# Nanobody changes at a helical site on HigA

This site on HigA, the antidote protein of a toxin–antitoxin module from Pseudomonadota, posed a problem of mixed chemistry. Methionine, leucine and aromatic side chains lay beside charged loops and exposed backbone. A binder had to cover greasy surface without depriving nearby polar groups of hydrogen-bond partners.

Target sequence: MVTTAWHQLSATQGTPPGVPPRAPWHPGHFLNRNYLAPMGLSQTNAARLLGVSRRRLHELVRGQRSMTPDTAIRCALVFRSDATFWLALQAAWDNFQAWKLLRSRPGHAPGIR

Starting nanobody: DVQLVESGGGLVQPGGSLRLSCAASGRTDRIISMGWFRQAPGKEREFIGAIFWIGGFPYYAVSEKGRFTISRDNSKNTLYLQMNSLRPEDTAVYYCAAHVAGGRAFSGYGKTYWGQGTLVTVSS

This is the structural model for those sequences.
Amino acid sequence: MVTTAWHQLSATQGTPPGVPPRAPWHPGHFLNRNYLAPMGLSQTNAARLLGVSRRRLHELVRGQRSMTPDTAIRCALVFRSDATFWLALQAAWDNFQAWKLLRSRPGHAPGIR
Amino acid sequence: DVQLVESGGGLVQPGGSLRLSCAASGRTDRIISMGWFRQAPGKEREFIGAIFWIGGFPYYAVSEKGRFTISRDNSKNTLYLQMNSLRPEDTAVYYCAAHVAGGRAFSGYGKTYWGQGTLVTVSS
């Protein structure tokens, strides 16, 4: 059975390469803690600088919205950072969440979060 | 990599004015913004305002009521804080800060450099 083979694989192996061993910061939390807060930038001013809506930035900072390539490029231009770095943070977050979900028993899990 | 030296603090009467300076030296080519913070005795450090270095756009704390003006002199790599209509509650140590982009490697970590602080006392 496909389900039986999957459970045996997932139960006998550790965390795959590319999945963080501990819960990583969401890229929006990282943006806030390492740039907005230390620089004294309000979300209103940061959104203006990034050219995005205040709501979009707020959802990102709260970890409720993904760091997209579009947003990563905007952050790279404004904060002189590497767009690939922002995408790597998002990938680490996504991989951790997906691994956490895949390790839980199917059939009784609530929907996605 | 960045050194910041504040000057211009001192004793001033209520209603008076004072201009603080912050000279930046060292590796200043990666500065994202420079700004002013203050810390009154027994209180947490609070943001006053800053200048985003590309384009020279000032921005202020939401609580700022327009008595303070931030400016810069690019030829001297110097940040200024003009404080007007000073009140006793403005008494604090004032700190200059520079927020600097990470190194050339793919790094998203910025770094904050702080000056030593300059004391401003507003008292009759």

All structures were predicted, and the binding outcomes were computed from their interfaces rather than measured. Numbering runs sequentially along each chain and follows no antibody scheme.

The starting nanobody used all its binding loops. CDR1 reached target Met39, Phe79 and Arg80; CDR2 covered target Met39 to Leu41, Leu49 and Val78; and CDR3 met target Phe30, Tyr35, Met39, Arg80 and Phe85. Each mutant was compared with the parent sequence, the best design up to that point. All changes were in the binder, and target residues are labelled as such.

## Ile31→Ala/Gly110→Phe

This pair gave a predicted gain and became the parent sequence. In CDR3, Gly110 had only grazed target Tyr35, whereas Phe110 rested against target Tyr35, Pro38 and Met39, plausibly burying more nonpolar surface. In CDR1, Ala31 turned a faint contact with target Arg80 into a backbone hydrogen bond. Either change could have contributed.

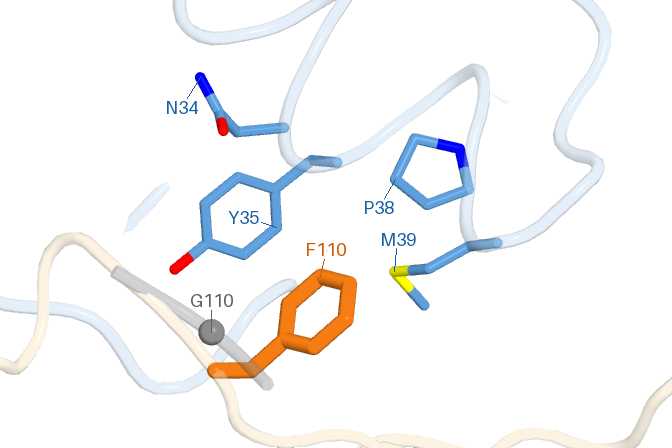
Gly110→Phe beside target Tyr35, Pro38 and Met39, with the old residue gray, the new one orange and the target blue. Each close-up shows one of several predicted models, with close polar atoms joined by dashes; the text follows the consensus of the predictions, so the two can differ.

## Ser33→Leu/Ser107→Asn

Predicted affinity decreased sharply, and the parent sequence was kept. Ser33 in CDR1 had lightly touched target Met39, as Ser107 in CDR3 had target Asp82. The mutant could not be placed reliably, so crowding by leucine remained only a possibility.

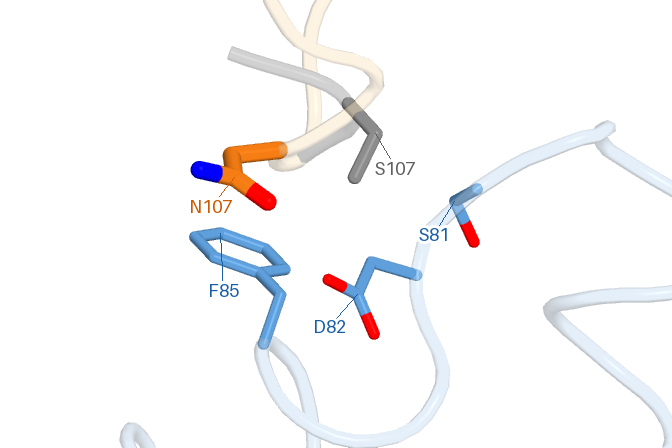
Ser107→Asn near target Ser81, Asp82 and Phe85.

## Ser33→Met/Phe57→Tyr

A large predicted loss ruled out this mutant, which also lacked a dependable pose. Phe57 in CDR2 had lain against target Leu49, where an added hydroxyl might be hard to accommodate. Alternatively, position 33 may have had little room beside target Met39.

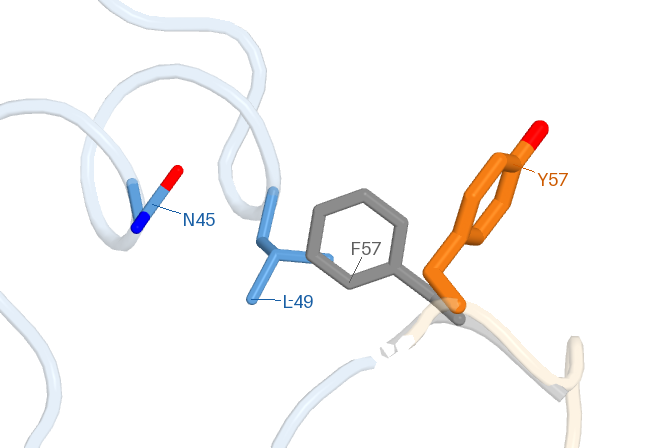
Phe57→Tyr, overlaid on the parent's pose, near target Asn45 and Leu49.

## Pro58→Thr/Ser107→Ile

Predicted affinity increased, and both changes were carried forward. Ile107 exchanged serine's marginal contact with target Asp82 for packing against target Phe85, a natural partner for a branched hydrocarbon. Phe52 lost contact with target Met39. Neither residue at CDR2 position 58 engaged the target consistently, although removing proline could have affected the backbone.

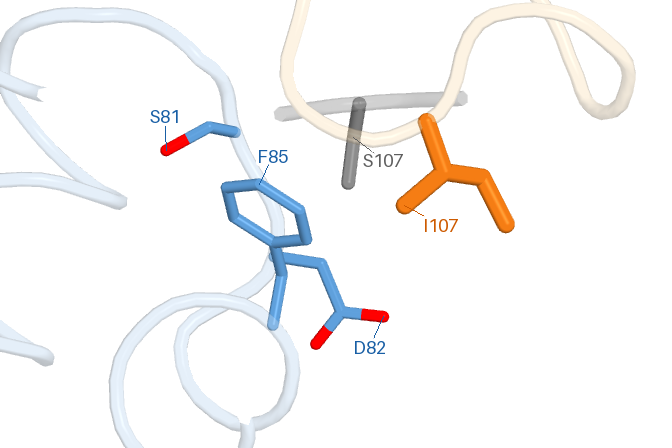
Ser107→Ile with target Ser81, Asp82 and Phe85.

## Phe52→Tyr/Tyr59→Asn

These CDR2 changes brought a predicted loss and were dropped. Tyr52 still met target Leu41 and Leu49 but left target Val78 and Phe79. Asn59 replaced tyrosine's hydrogen bond to the target Met39 backbone with bonds to the target's Gly40 backbone and Asn45. The new bonds apparently did not repay the lost aromatic packing, even with Ile54 now reaching target Leu77 and Val78.

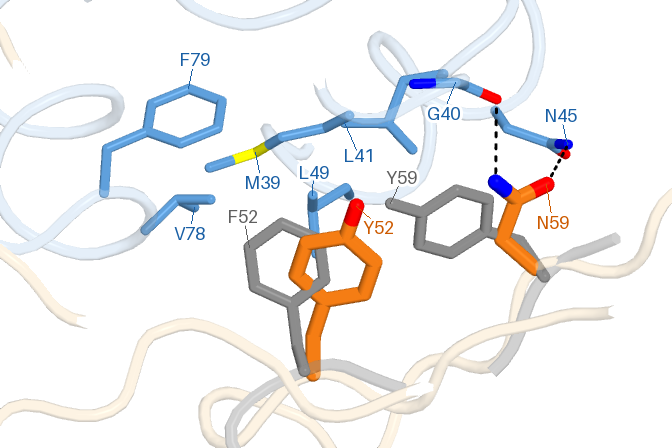
Phe52→Tyr/Tyr59→Asn among target Met39, Gly40, Leu41, Asn45, Leu49 and Phe79.

## Ile107→Ser/Phe110→Ile

Predicted affinity was essentially unchanged, so the parent sequence stayed. Ser107 merely brushed target Phe85, and Ile110 held target Tyr35 without reaching target Pro38 or Met39. Among other shifts, Phe52 regained target Met39 and Tyr109 met target Asn34, which may have compensated.

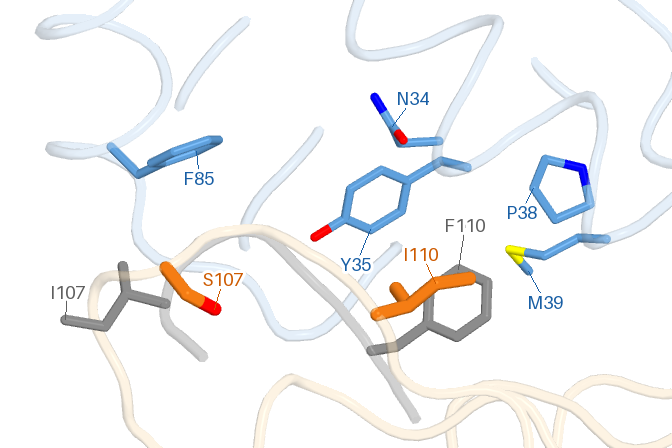
Ile107→Ser/Phe110→Ile with target Tyr35, Pro38, Met39 and Phe85.

## Ile32→Trp/Tyr109→Phe

The mutant was set aside after a steep predicted loss. Trp32 in CDR1 kept isoleucine's partners, adding target Tyr35 and a hydrogen bond to the target Phe79 backbone. In CDR3, however, Phe109 lost tyrosine's contact with target Phe30, and Phe110 left target Pro38 and Met39. The bulky indole may have displaced CDR3, or the missing hydroxyl may have mattered.

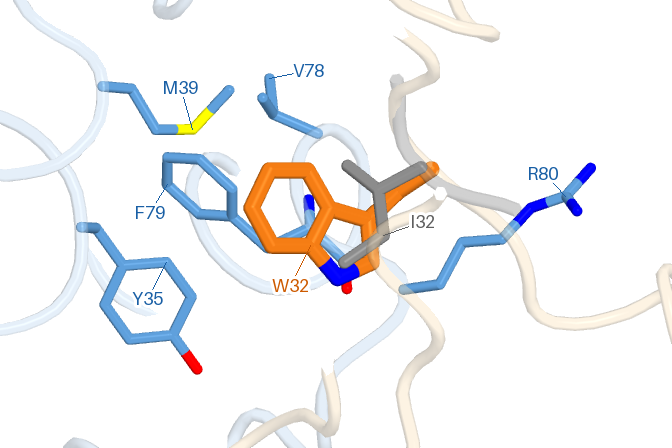
Ile32→Trp beside target Tyr35, Met39, Phe79 and Arg80.

## Phe57→Tyr/His99→Leu

Predicted affinity fell far below that of the parent sequence, which was retained. Phe57 had covered target Asn45, Arg48 and Leu49, while His99 in CDR3 had adjoined target Met39. No trustworthy pose emerged to explain the result. Tyr57 had again accompanied a loss, but again alongside another change.

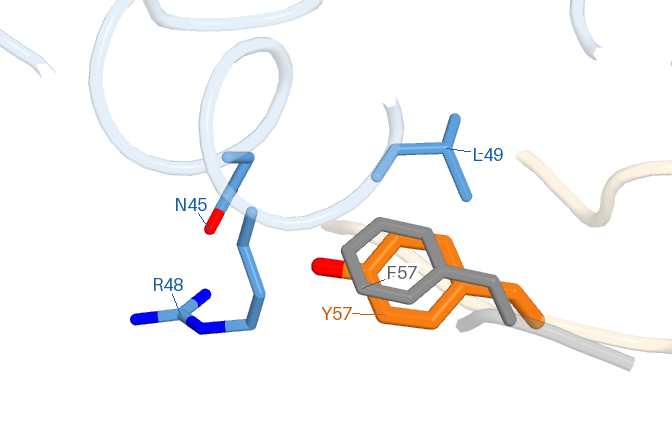
Phe57→Tyr near target Asn45, Arg48 and Leu49.

## Tyr59→Phe/Tyr109→Trp

This aromatic pair caused a large predicted loss and was not kept. Without a hydroxyl, Phe59 stayed on target Gly40 and Leu41 but could not hydrogen-bond to the target Met39 backbone. Trp109 retained target Phe30 and added a backbone hydrogen bond to target Tyr35, while Ile107 left target Phe85. Both the missing hydroxyl and the CDR3 rearrangement were plausible costs.

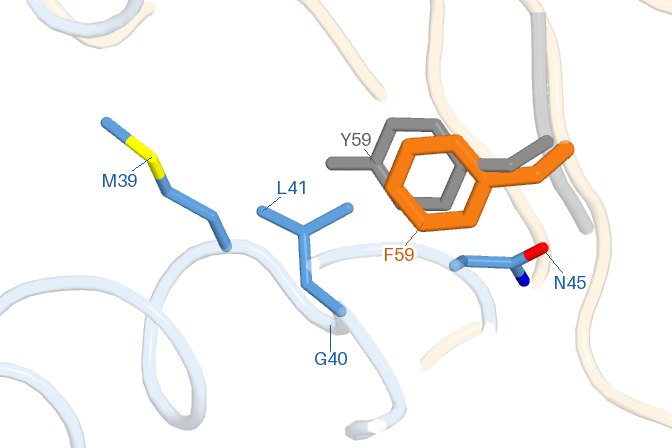
Tyr59→Phe beside target Met39, Gly40, Leu41 and Asn45.

## Arg30→Glu/Ile54→Arg

Little changed in predicted affinity, and the parent sequence stood. Glu30 in CDR1 made a backbone hydrogen bond to target Arg80, which Arg30 had scarcely touched. Arg54 in CDR2 packed against that same residue, as isoleucine had, but brought like charges together. The effects may have cancelled, or both may have been small.

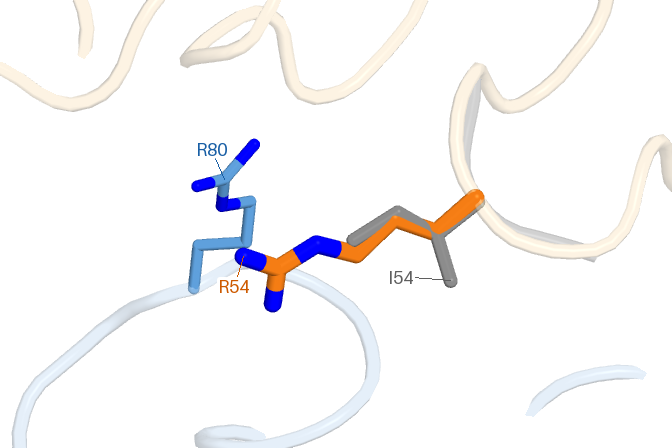
Ile54→Arg next to target Arg80.

## Ile32→Asn/His99→Tyr

A pronounced predicted loss eliminated this pair. Ile32 had spanned target Met39, Phe79 and Arg80, whereas Asn32 reached only the phenylalanine, suggesting that a polar amide covered this patch poorly. Tyr99 met target Met39 just as histidine had, leaving its contribution unclear.

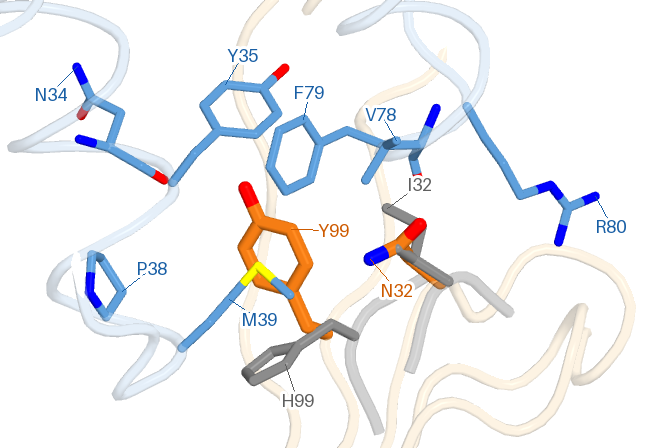
Ile32→Asn/His99→Tyr with target Tyr35, Met39, Phe79 and Arg80.

## Tyr59→Phe/Gly108→Glu

Predicted affinity decreased greatly, and neither change was adopted. Phe59 again lacked the hydrogen bond to the target Met39 backbone. In CDR3, Glu108 gave up glycine's backbone bond to target Tyr35 and found no stable partner. Phe57 also left target Asn45, and Ile107 left target Phe85, so the cost may have been spread across both loops.

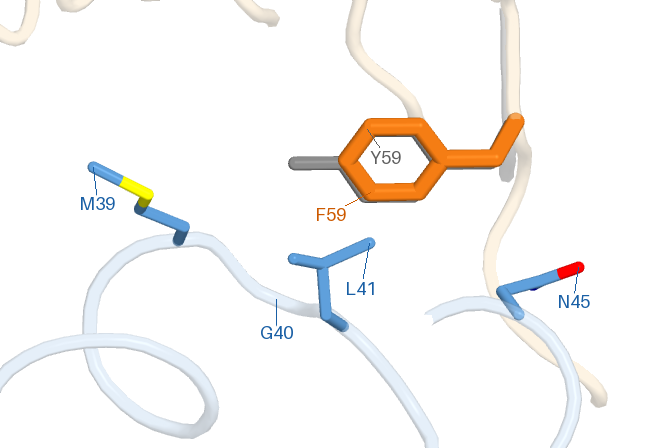
Tyr59→Phe near target Met39, Leu41 and Asn45.

## Asp29→Gln/His99→Val

The result was a large predicted loss, leaving the parent sequence in place. The contacts did not explain it: Gln29 in CDR1 preserved the backbone hydrogen bond to target Arg80, and Val99 still met target Met39. Histidine's shape or polarity may have supported CDR3, since leucine and tyrosine there had also accompanied losses.

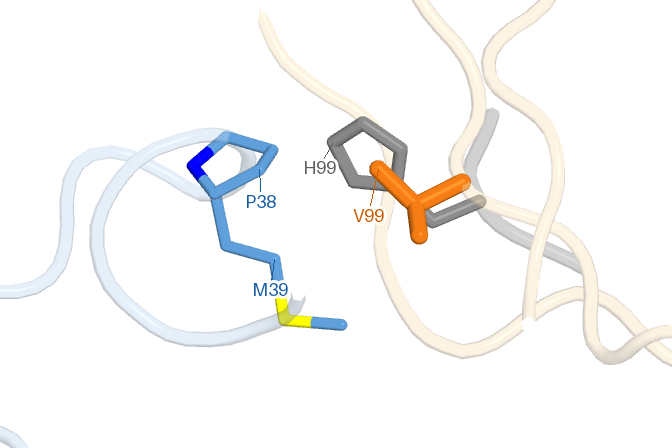
His99→Val beside target Pro38 and Met39.

## Ala31→Ile/Gly55→Asn

A predicted gain made this mutant the new parent sequence. Ile31, the starting residue, kept alanine's backbone hydrogen bond to target Arg80, so that bond did not require alanine. Asn55 in CDR2 skimmed target Leu49, where glycine had made no lasting contact. Phe52 recovered target Met39, while Asp29 lost its bond to target Arg80 and framework Phe47 left target Gly40. These exchanges revealed no clear cause.

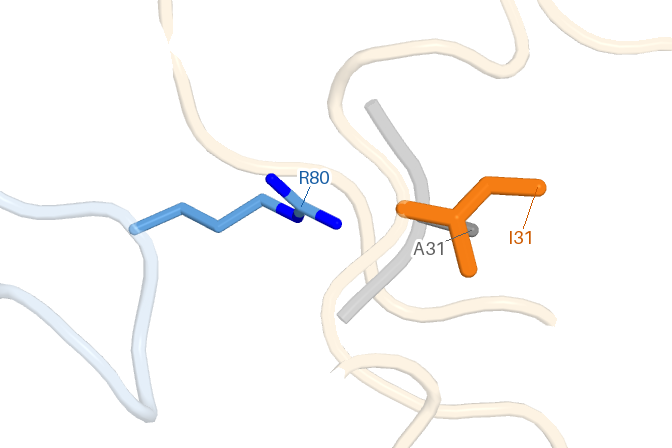
Ala31→Ile next to target Arg80.

## Tyr59→Leu/Phe110→Ile

Predicted affinity dropped steeply, and the pair was discarded. Leu59 lay against target Asn45, losing both target Leu41 and the hydrogen bond to the target Met39 backbone. Ile110 kept target Tyr35 and Met39 but missed target Pro38. Because Ile110 had been tolerated in another background, position 59 was the likelier cause.

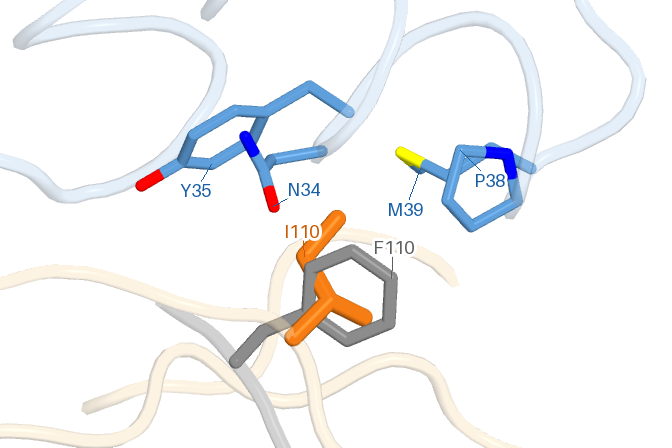
Phe110→Ile with target Asn34, Tyr35, Pro38 and Met39.

## Ile54→Tyr/Gly108→Tyr

The added rings left predicted affinity about level and were not carried forward. Tyr54 settled onto target Leu77 and Val78, which isoleucine had only grazed. Tyr108 traded the backbone bond to target Tyr35 for packing against target Ser81, Asp82 and Phe85, while Ile107 lost that phenylalanine. New contacts seemed largely to offset lost ones.

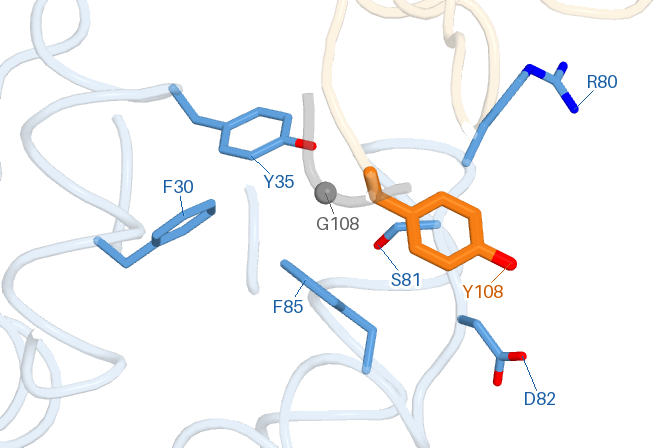
Gly108→Tyr among target Tyr35, Ser81, Asp82 and Phe85.

## Phe52→Leu/Tyr59→Glu

This mutant suffered a large predicted loss and was rejected. Phe52 had bridged target Met39, Leu41, Leu49 and Phe79, with Tyr59 bonded to the target backbone nearby. Removing both rings and putting a charge near this greasy patch was probably unfavorable, though no reliable pose was available to support that reading.

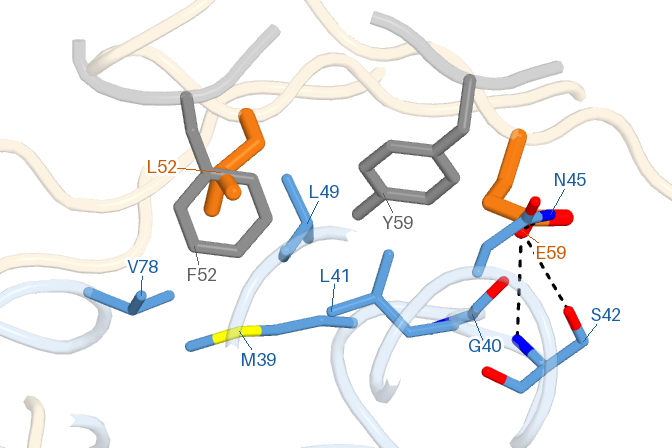
Phe52→Leu/Tyr59→Glu near target Met39, Leu41, Asn45 and Leu49.

## Asp29→Ala/Arg30→Glu

Predicted affinity held steady, as did the parent sequence. Both original residues had only brushed target Arg80. Ala29 formed a backbone hydrogen bond to it, while Glu30 remained marginal despite its complementary charge, suggesting that these side chains contributed little.

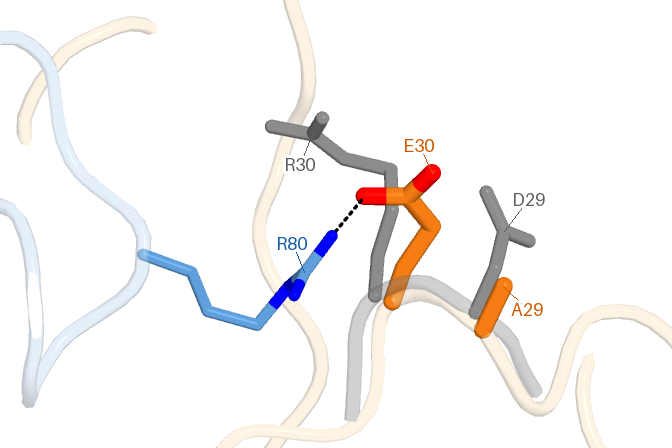
Asp29→Ala/Arg30→Glu beside target Arg80.

## Tyr59→Trp/His99→Leu

A heavy predicted loss excluded this mutant, whose placement was uncertain. Both original residues had engaged target Met39, Tyr59 by a hydrogen bond and His99 by packing. Tryptophan probably could not reproduce the hydroxyl's geometry, but the effects of the changes could not be separated.

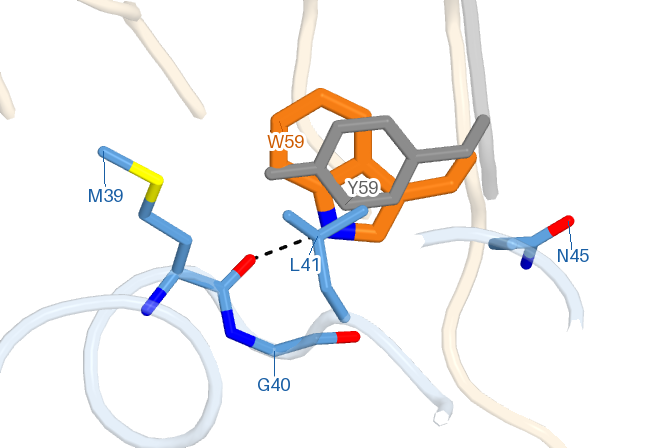
Tyr59→Trp near target Met39, Gly40, Leu41 and Asn45.

## The final design

The best design was the Ala31→Ile/Gly55→Asn mutant, a large predicted gain over the start. With position 31 back to isoleucine, its net changes were Gly55→Asn/Pro58→Thr/Ser107→Ile/Gly110→Phe, and its interface was modelled with confidence.

Final sequence: DVQLVESGGGLVQPGGSLRLSCAASGRTDRIISMGWFRQAPGKEREFIGAIFWINGFTYYAVSEKGRFTISRDNSKNTLYLQMNSLRPEDTAVYYCAAHVAGGRAFIGYFKTYWGQGTLVTVSS

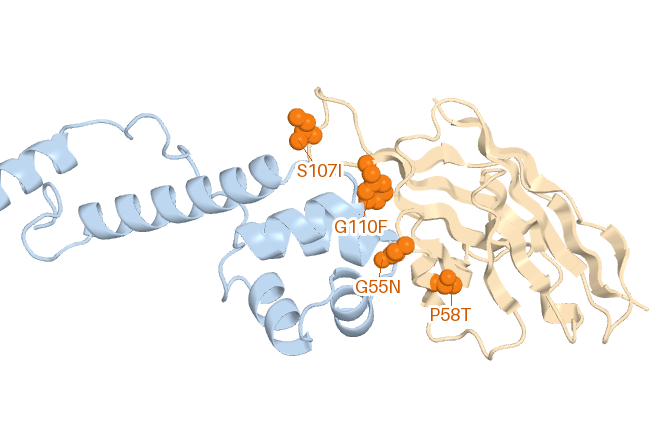
The final complex, with the target pale blue, the binder pale orange and side chains that differ from the start as orange spheres.

## What this target wants from a binder

The predictions favored hydrophobic cover around target Met39, supplied by aliphatic Ile32 and aromatic Phe52 and Phe110. Phe57 extended it to target Leu49, Tyr109 to target Phe30 and Ile107 to target Phe85, although smaller residues at 107 and 110 were tolerated together.

The most consistent preferences were for Tyr59, whose ring packed while its hydroxyl reached the target backbone, and for His99. Every mutant replacing either lost predicted affinity, though always with a second change present.

The predictions also argued against bulky or polar replacements at 32, larger residues at 33, and added hydroxyls at 52 or 57, with the same caveat. Near target Arg80, the favored designs used backbone hydrogen bonds and packing, and an opposite charge at binder position 30 brought no predicted gain.